# Side-chain replacements in a minibinder against a DUF2190 family protein

The target was a bacterial protein of the DUF2190 family, possibly a single domain of it. Its binding site comprised an N-terminal strand, the helical stretch that followed, and a neighboring surface of strands and loops.

Target sequence: MTTISQADPVAEAVKNMIPPAQSGISYVAKRYIVEDLASGNANAFAFAVQNPEGVDCIVTNVIVDITTAGGTASSVLDVDVVASATDTGDKIIDGLDLNATGVGDRHDNAGTNGGEPKKWDKKDGTNDYVTGKILVQNAASLAGKVIIEYVPLS

Starting sequence of the 92-residue minibinder: DNYIRYFKRLILTVFYEGESFAIEATNVILRIEDDENGRRQVVLTFTDPFGEDIELIINFKYIRTFYELDDVVYLEVVLNDGVELQMILYAQ

A model of the two together, with the target as the first chain:
């Protein structure tokens, strides 16, 4: 039994955990979907992505890379796993500023209600969309990418 | 008082200095308990790909995410010196 303990387990043992190169492995690695952010008015969707897998997943992060600011001071983005391309929620990202360039994700844009990973039901299941909705003001100049980071559950 | 769950498989991903690697492990036990000083901690035991039994003890203050489903637990741990661990534990 090798114990990696203390309050700070950055010991050499953690860093020396075997690199996977020799395993010949099929680890369930994180998967990524990249989509363009759509510009639009308030209440338009910047993206809506159906789970492409035939199995349930966990959305572990949503990363928003804004290359052109949306153009209004108060426009924000909410992101969640929801039941359709036109549903919205705020459990992954709550209130990400759309009027600034840069990269944001669920950890630095949790807001009041967000910051959670979410179960992403298999394609054609109940909650099988990840959506991002433009709120408060328009983001008519918005450009960039959204990256959905997920892992399959089976 | 004490939490204990058993899992068949763990995918552990380690992130450090912009690089990452992952291992798959078996015989997984996840416990949540207090240490002798009353500090809450996660104790994760598993068998690594080379057959070595590992015990990983993590103070609760380093846990960023604990997401529990019926068949799966997902954990994120952020340590002081820039090491991040992300773990998915499968019951099946």
């Amino acid at each position: 039994m090798t114990t990696i303990s203390q309050a700070d387990p950055v010991a050499e043992a953690v860093k020396n955990m075997i690199p996977p190169a020799q395993s010949g492995i099929s680890y369930v690695a994180k998967r990524y979907i990249v989509e363009d952010l759509a510009s639009g008015n308030a209440n338009a969707f910047a993206f809506a992505v159906q789970n492409p897998e035939g199995v349930d997943c966990i959305v572990t992060n949503v990363i928003v890379d804004i290359t052109t600011a949306g153009g209004t001071a108060s426009s924000v983005l909410d992101v969640d796993v929801v039941a359709s391309a036109t549903d919205t929620g705020d459990k992954i990202i709550d209130g990400l500023d759309l009027n600034a360039t840069g990269v944001g994700d669920r950890h630095d844009n949790a807001g009041t209600n967000g910051g959670e990973p979410k179960k992403w039901d298999k394609k054609d299941g109940t909650n099988d969309y990840v959506t991002g909705k433009i709120l408060v003001q328009n983001a008519a100049s918005l450009a960039g990418k959204v990256i959905i980071e997920y892992v399959p559950l089976s | 008082d004490n939490y204990i769950r058993y899992f068949k498989r763990l995918i552990l991903t380690v992130f450090y200095e912009g690089e990452s690697f992952a291992i798959e492990a078996t015989n997984v036990i996840l416990r949540i308990e207090d240490d002798e000083n009353g500090r809450r901690q996660v104790v994760l035991t598993f068998t690594d790909p080379f057959g070595e039994d590992i015990e990983l003890i993590i103070n609760f203050k380093y846990i960023r995410t604990f997401y529990e489903l019926d068949d799966v637990v997902y954990l994120e741990v952020v340590l002081n010196d820039g090491v991040e661990l992300q773990m998915i534990l499968y019951a099946q």

All structures and effects on binding came from computational prediction, and none was measured. Each variant was made from, and compared with, the best design so far, called the baseline.

## 1. I11D and Y67F

Together, I11D and Y67F were computed to be highly favorable and formed the new baseline. On binder strand 6, Phe67 kept the tyrosine's packing against target Ile58, Pro117 and Lys118 but gave up its hydrogen bond to the Lys119 backbone, suggesting that the hydroxyl was dispensable. Binder position 11 made little contact before or after, although nearby Leu12 gained packing against target Val14. Neither replacement could be credited alone.

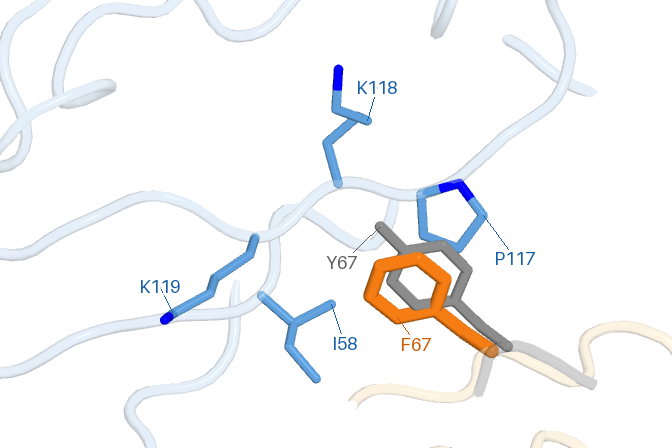
Y67F is shown with the old side chain in gray, the new one in orange, and target Ile58, Pro117, Lys118 and Lys119 in blue. Dashes in these pictures mark polar contacts in a single prediction; some don't hold up in repeat predictions, and the text doesn't count them.

## 2. D53E

D53E was computed to be about neutral, so the baseline stood. Either residue on binder strand 5 rested against target Met1 and formed a backbone hydrogen bond with Thr2. Such strand pairing uses main-chain atoms, which probably explains why a longer side chain mattered little.

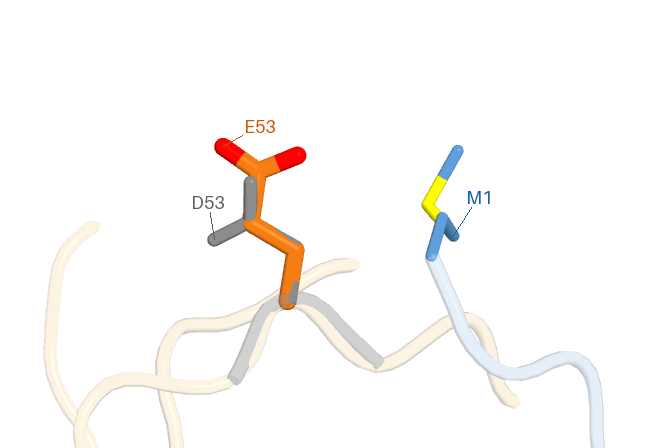
D53E is shown beside target Met1.

## 3. F50Y and R64V

The variant with F50Y and R64V was far inferior by the score and was dropped. Binder Phe50 had covered target Met17 through Pro20, whereas Tyr50 packed against only the prolines and hydrogen-bonded to the Ile18 backbone. Val64 removed a positive charge near target Lys30 but was too short to keep the arginine's packing against His107. That loss may have outweighed any electrostatic relief, though the replacements were not separated.

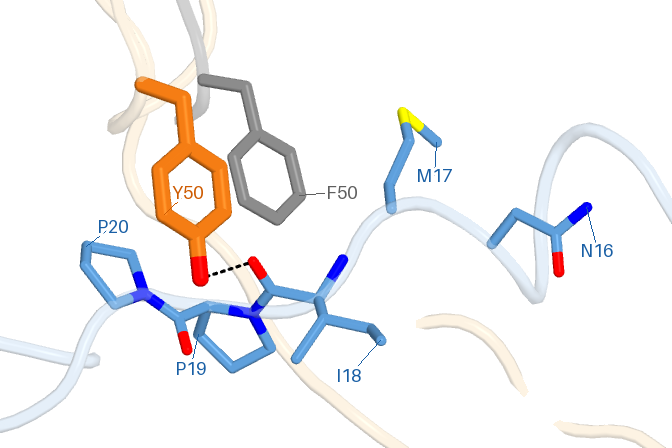
F50Y is shown with target Asn16 through Pro20.

## 4. T13I and S20R

T13I with S20R proved superior by the score, and both entered the baseline. Binder Thr13 had only grazed target Val28, while Ile13 lay against Lys30. Binder Ser20 had lacked a steady partner, while Arg20 reached target Val28 and hydrogen-bonded to Tyr32. Greater nonpolar surface and longer reach plausibly helped engage this patch, in unknown shares.

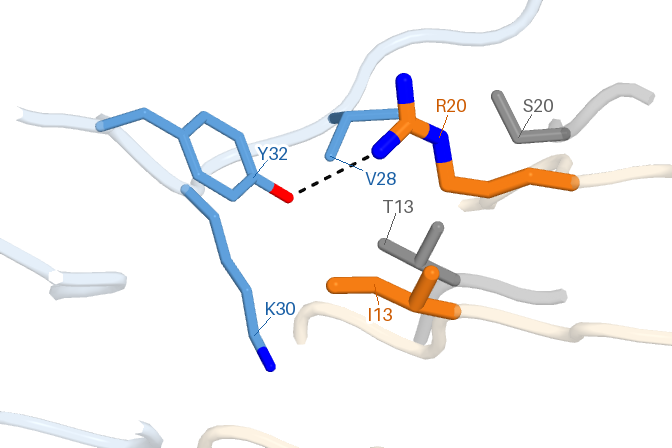
S20R and T13I are shown near target Val28, Lys30 and Tyr32.

## 5. E24P and D53E

Combining E24P with D53E was computed to be highly unfavorable, and neither was kept. Binder position 53 retained its contacts, and position 24 had no lasting ones in either form. Since D53E alone had been neutral, the proline was the likelier cause. Proline lacks a backbone amide hydrogen and may have distorted binder strand 2.

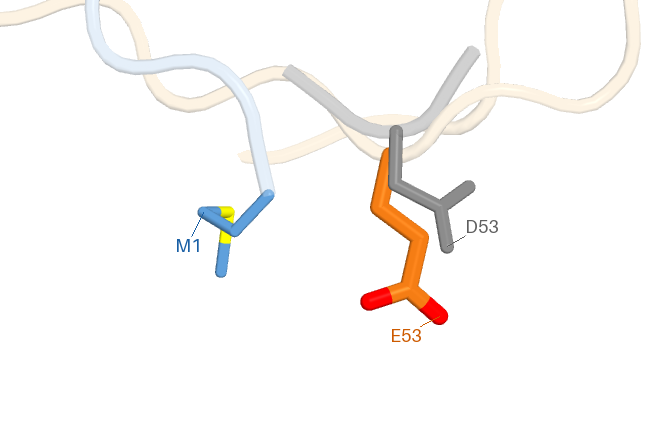
D53E is drawn next to target Met1.

## 6. T45W and E55W

By the score, T45W with E55W was far inferior, leaving the baseline unchanged. Binder Glu55 had paired with the backbone of target Thr2 and Ile4, packed against Met1 and Thr3, and hydrogen-bonded to Thr3. Trp55 held none of these contacts, and Trp45 found no stable partner where threonine had brushed target Met1. Disrupted strand pairing was a likely explanation.

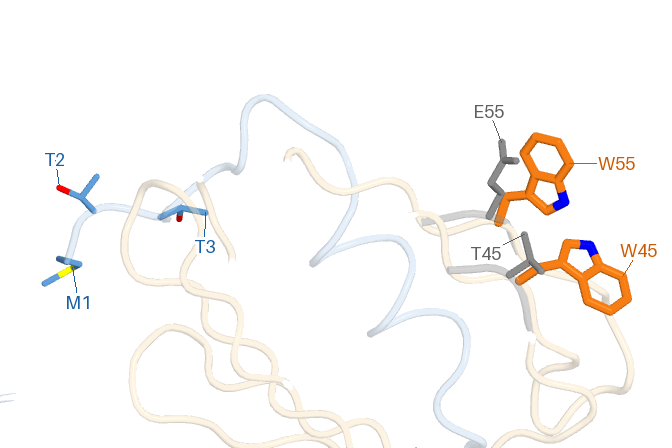
E55W and T45W are shown with target Met1, Thr2 and Thr3.

## 7. D11Y and L69E

D11Y and L69E were computed to be strongly unfavorable together and were discarded. Binder Tyr11 lay against target Ala29, as the aspartate had. Binder Leu69 had packed against target Ile58 and Lys119, but Glu69 scarcely reached the lysine. A nearby lysine does not guarantee a salt bridge, and this spot may have needed nonpolar contact instead.

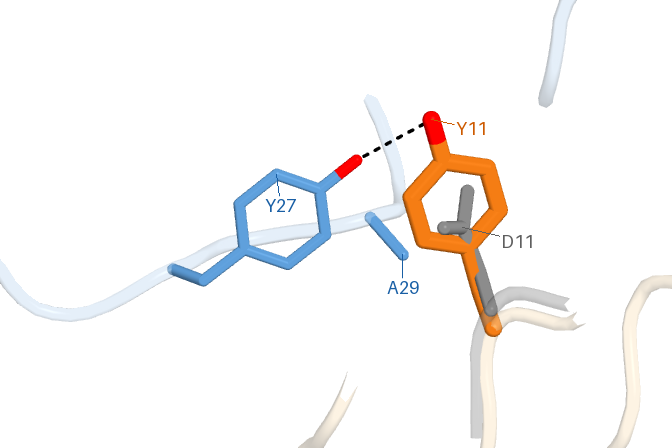
D11Y is shown near target Tyr27 and Ala29.

## 8. Q86H

The single replacement Q86H was computed to be favorable and joined the baseline. On binder strand 8, histidine preserved the glutamine's hydrogen bond to target Lys30 and added packing against it. Binder Tyr74 also gained contact with that lysine. The ring probably suited a residue that offers both a polar tip and a hydrocarbon stem.

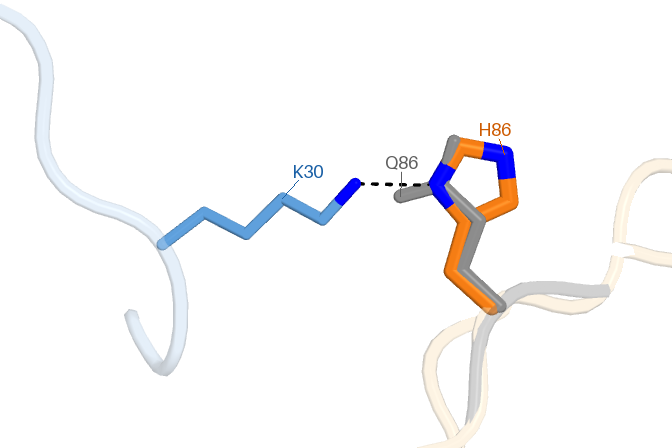
Q86H is shown beside target Lys30.

## 9. I57V and Y62E

I57V with Y62E came out inferior by the score and was not retained. Binder Ile57 had formed backbone hydrogen bonds with target Ile4 and Gln6. Val57 kept only the Ile4 pairing, and its packing moved from target Thr3 to Ser5. Glu62 largely lost the tyrosine's contact with target Gln6, so both replacements may have loosened this end of the paired strands.

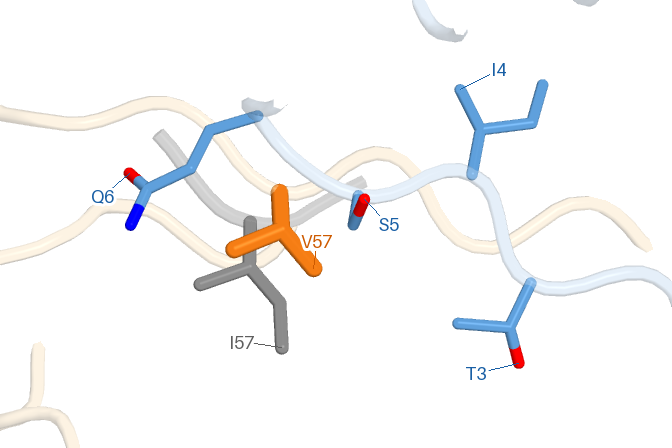
I57V is shown along target Thr3, Ile4, Ser5 and Gln6.

## 10. I23V and F50Y

I23V with F50Y was about level with the baseline by the score and was not adopted. Binder Val23 still met target Met17 but lost the isoleucine's contacts with Val14 and Ile18. Tyr50 kept target Met17 and Pro19 while losing Ile18 and Pro20. The thinner packing did not explain the unchanged outcome.

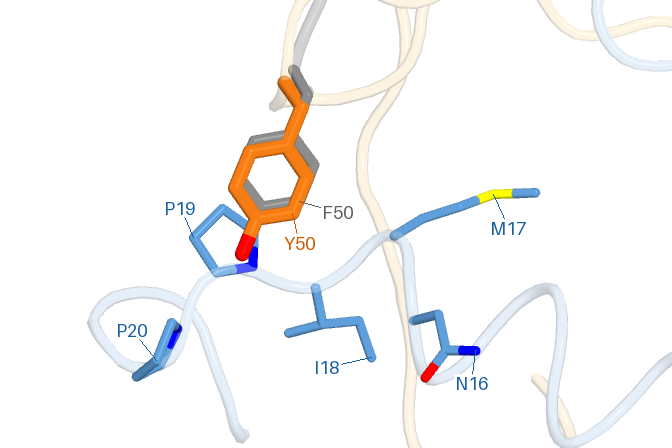
F50Y is drawn against target Asn16 through Pro20.

## 11. A22N and L56I

The pairing of A22N and L56I was computed to be very unfavorable and was set aside. Binder Asn22 stayed against target Tyr27 and bonded to its backbone, but lost the alanine's backbone hydrogen bond to target Gln22. Ile56 touched target Ile4 as leucine had. Elsewhere, the salt bridge from binder Glu19 to target Lys15 disappeared. Added bulk or altered branching may have disturbed the surrounding fit.

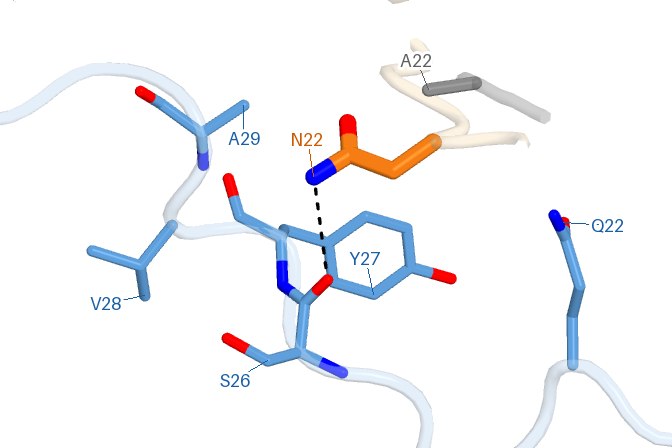
A22N is shown with target Gln22 and Ser26 through Ala29.

## 12. E55F and V72L

E55F and V72L gave a variant far inferior by the score, so the baseline remained. Binder Phe55 preserved the strand pairing and packing but lost the glutamate's hydrogen bond to target Thr3. Leu72 added target Ile58 to the valine's contact with Leu153. Taken with variant 6, this suggested that aromatic residues suited position 55 poorly, although neither was tested alone.

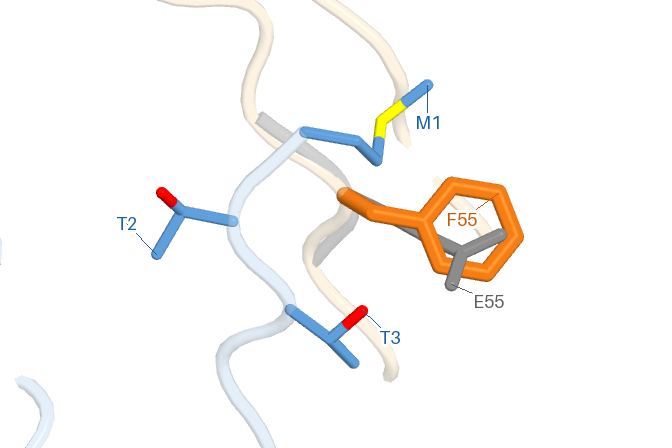
E55F is shown alongside target Met1, Thr2 and Thr3.

## 13. I54F and Y74Q

I54F with Y74Q was computed to be highly unfavorable and went no further. Binder Ile54 had rested on target Met17, while Tyr74 had hydrogen-bonded to target Lys30 and packed against it and Thr60. The variant could not be placed reliably on the target, so there were no new contacts to interpret.

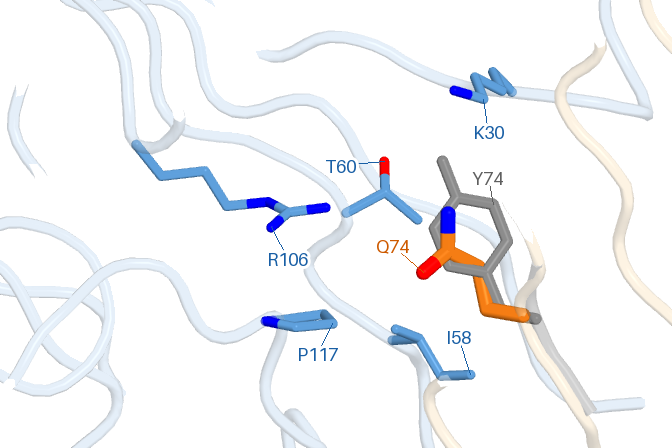
Y74Q is shown with target Lys30, Ile58, Thr60, Arg106 and Pro117.

## 14. F46H and R64I

With F46H and R64I, the design was far inferior by the score and was rejected. Binder His46 lost the phenylalanine's contact with target Met17. Ile64 only skimmed target Arg106 and His107, where arginine had packed and hydrogen-bonded to His107. The binder also shifted, perhaps because separate supports had weakened at once.

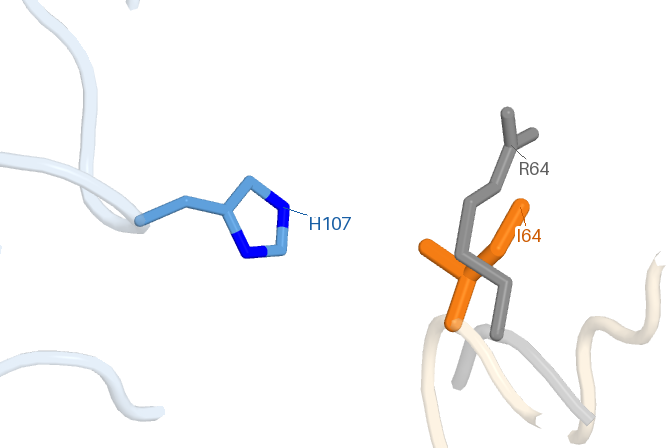
R64I is shown near target His107, with the old binder laid onto the new pose.

## 15. N59G and L79F

N59G plus L79F was computed to be strongly unfavorable, and neither was carried forward. Binder Gly59 lost the asparagine's backbone hydrogen bond to target Gln6, while Phe79 kept the leucine's partners, target Gln6 and Val10. Glycine's flexibility may have loosened binder strand 5, though crowding by the larger ring was also possible.

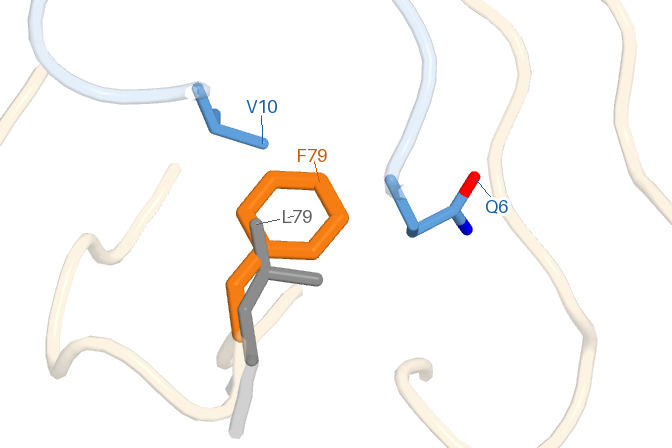
L79F is shown with target Gln6 and Val10.

## 16. D11N and F50Y

The computed effect of D11N with F50Y was roughly neutral, and the baseline held. Binder Asn11 lost the hydrogen bond and packing that aspartate now made with target Tyr27. Tyr50 retained target Met17, Ile18 and Pro19 but not Pro20. New contacts from binder Tyr90 to target Pro152 and Leu153 may have compensated.

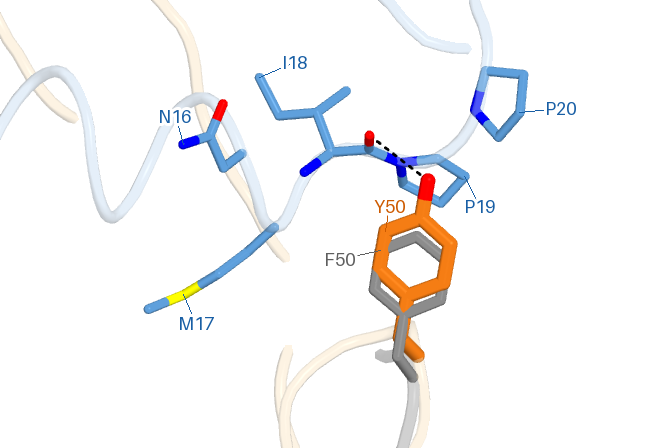
F50Y appears beside target Asn16 through Pro20.

## 17. D48F and T65I

D48F with T65I was far inferior by the score and was not kept. Binder Phe48 touched target Met17, as aspartate had. Ile65 exchanged the threonine's hydrogen bond to target Arg106 and packing against Pro117 for contact with Thr60, and the binder moved. Losing the hydroxyl may have contributed, but its effect was not isolated.

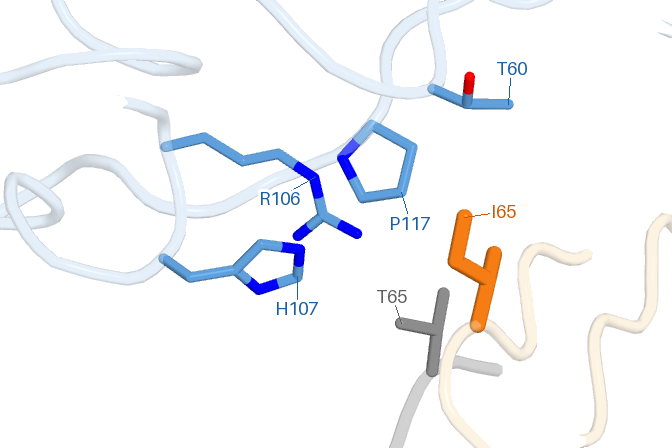
T65I is shown among target Thr60, Arg106, His107 and Pro117.

## What the target wants from a binder

The best design was variant 8, which carried I11D, T13I, S20R, Y67F and Q86H. It was far superior to the start by the score, and its interface was predicted with confidence.

Final sequence: DNYIRYFKRLDLIVFYEGERFAIEATNVILRIEDDENGRRQVVLTFTDPFGEDIELIINFKYIRTFFELDDVVYLEVVLNDGVELHMILYAQ

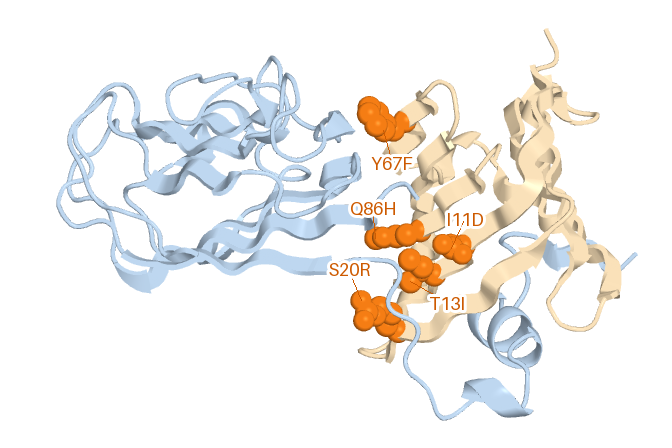
The final complex is shown with the target in pale blue, the binder in pale orange, and side chains that differ from the start as orange spheres.

The predictions favored a binder whose strand 5 paired with the target's N-terminal strand, with Glu55 bonding to target Thr3 and Ile57 and Asn59 holding target Gln6. Beside it, the binder's hydrophobic Phe21, Ile23, Phe46, Phe50 and Ile54 covered the target region around Met17 and Ile18. Tyrosine at binder position 50 and valine at 23 could be tolerated without evident gain.

On the neighboring surface, the favored design placed nonpolar Phe67 and Leu69 against target Ile58, with polar Arg64, Thr65 and Glu76 engaging target Arg106 and His107. Binder Ile13, Tyr74 and His86 surrounded target Lys30, and the histidine, offering both packing and a hydrogen bond, was the only gain traced to a single replacement. Binder Asp11 and Arg20 arrived in favorable pairs, but their own roles remained uncertain, and Arg20 was not among the final contacts.

The predictions argued against proline in binder strand 2, glycine at 59, aromatic residues at 55, branched nonpolar residues at 64 or 65, and a charge at 69. These cautions were inferred from paired replacements. Overall, the predictions favored preserving the strand pairing and the polar contacts at target Arg106 and His107 while adding packing around target Lys30.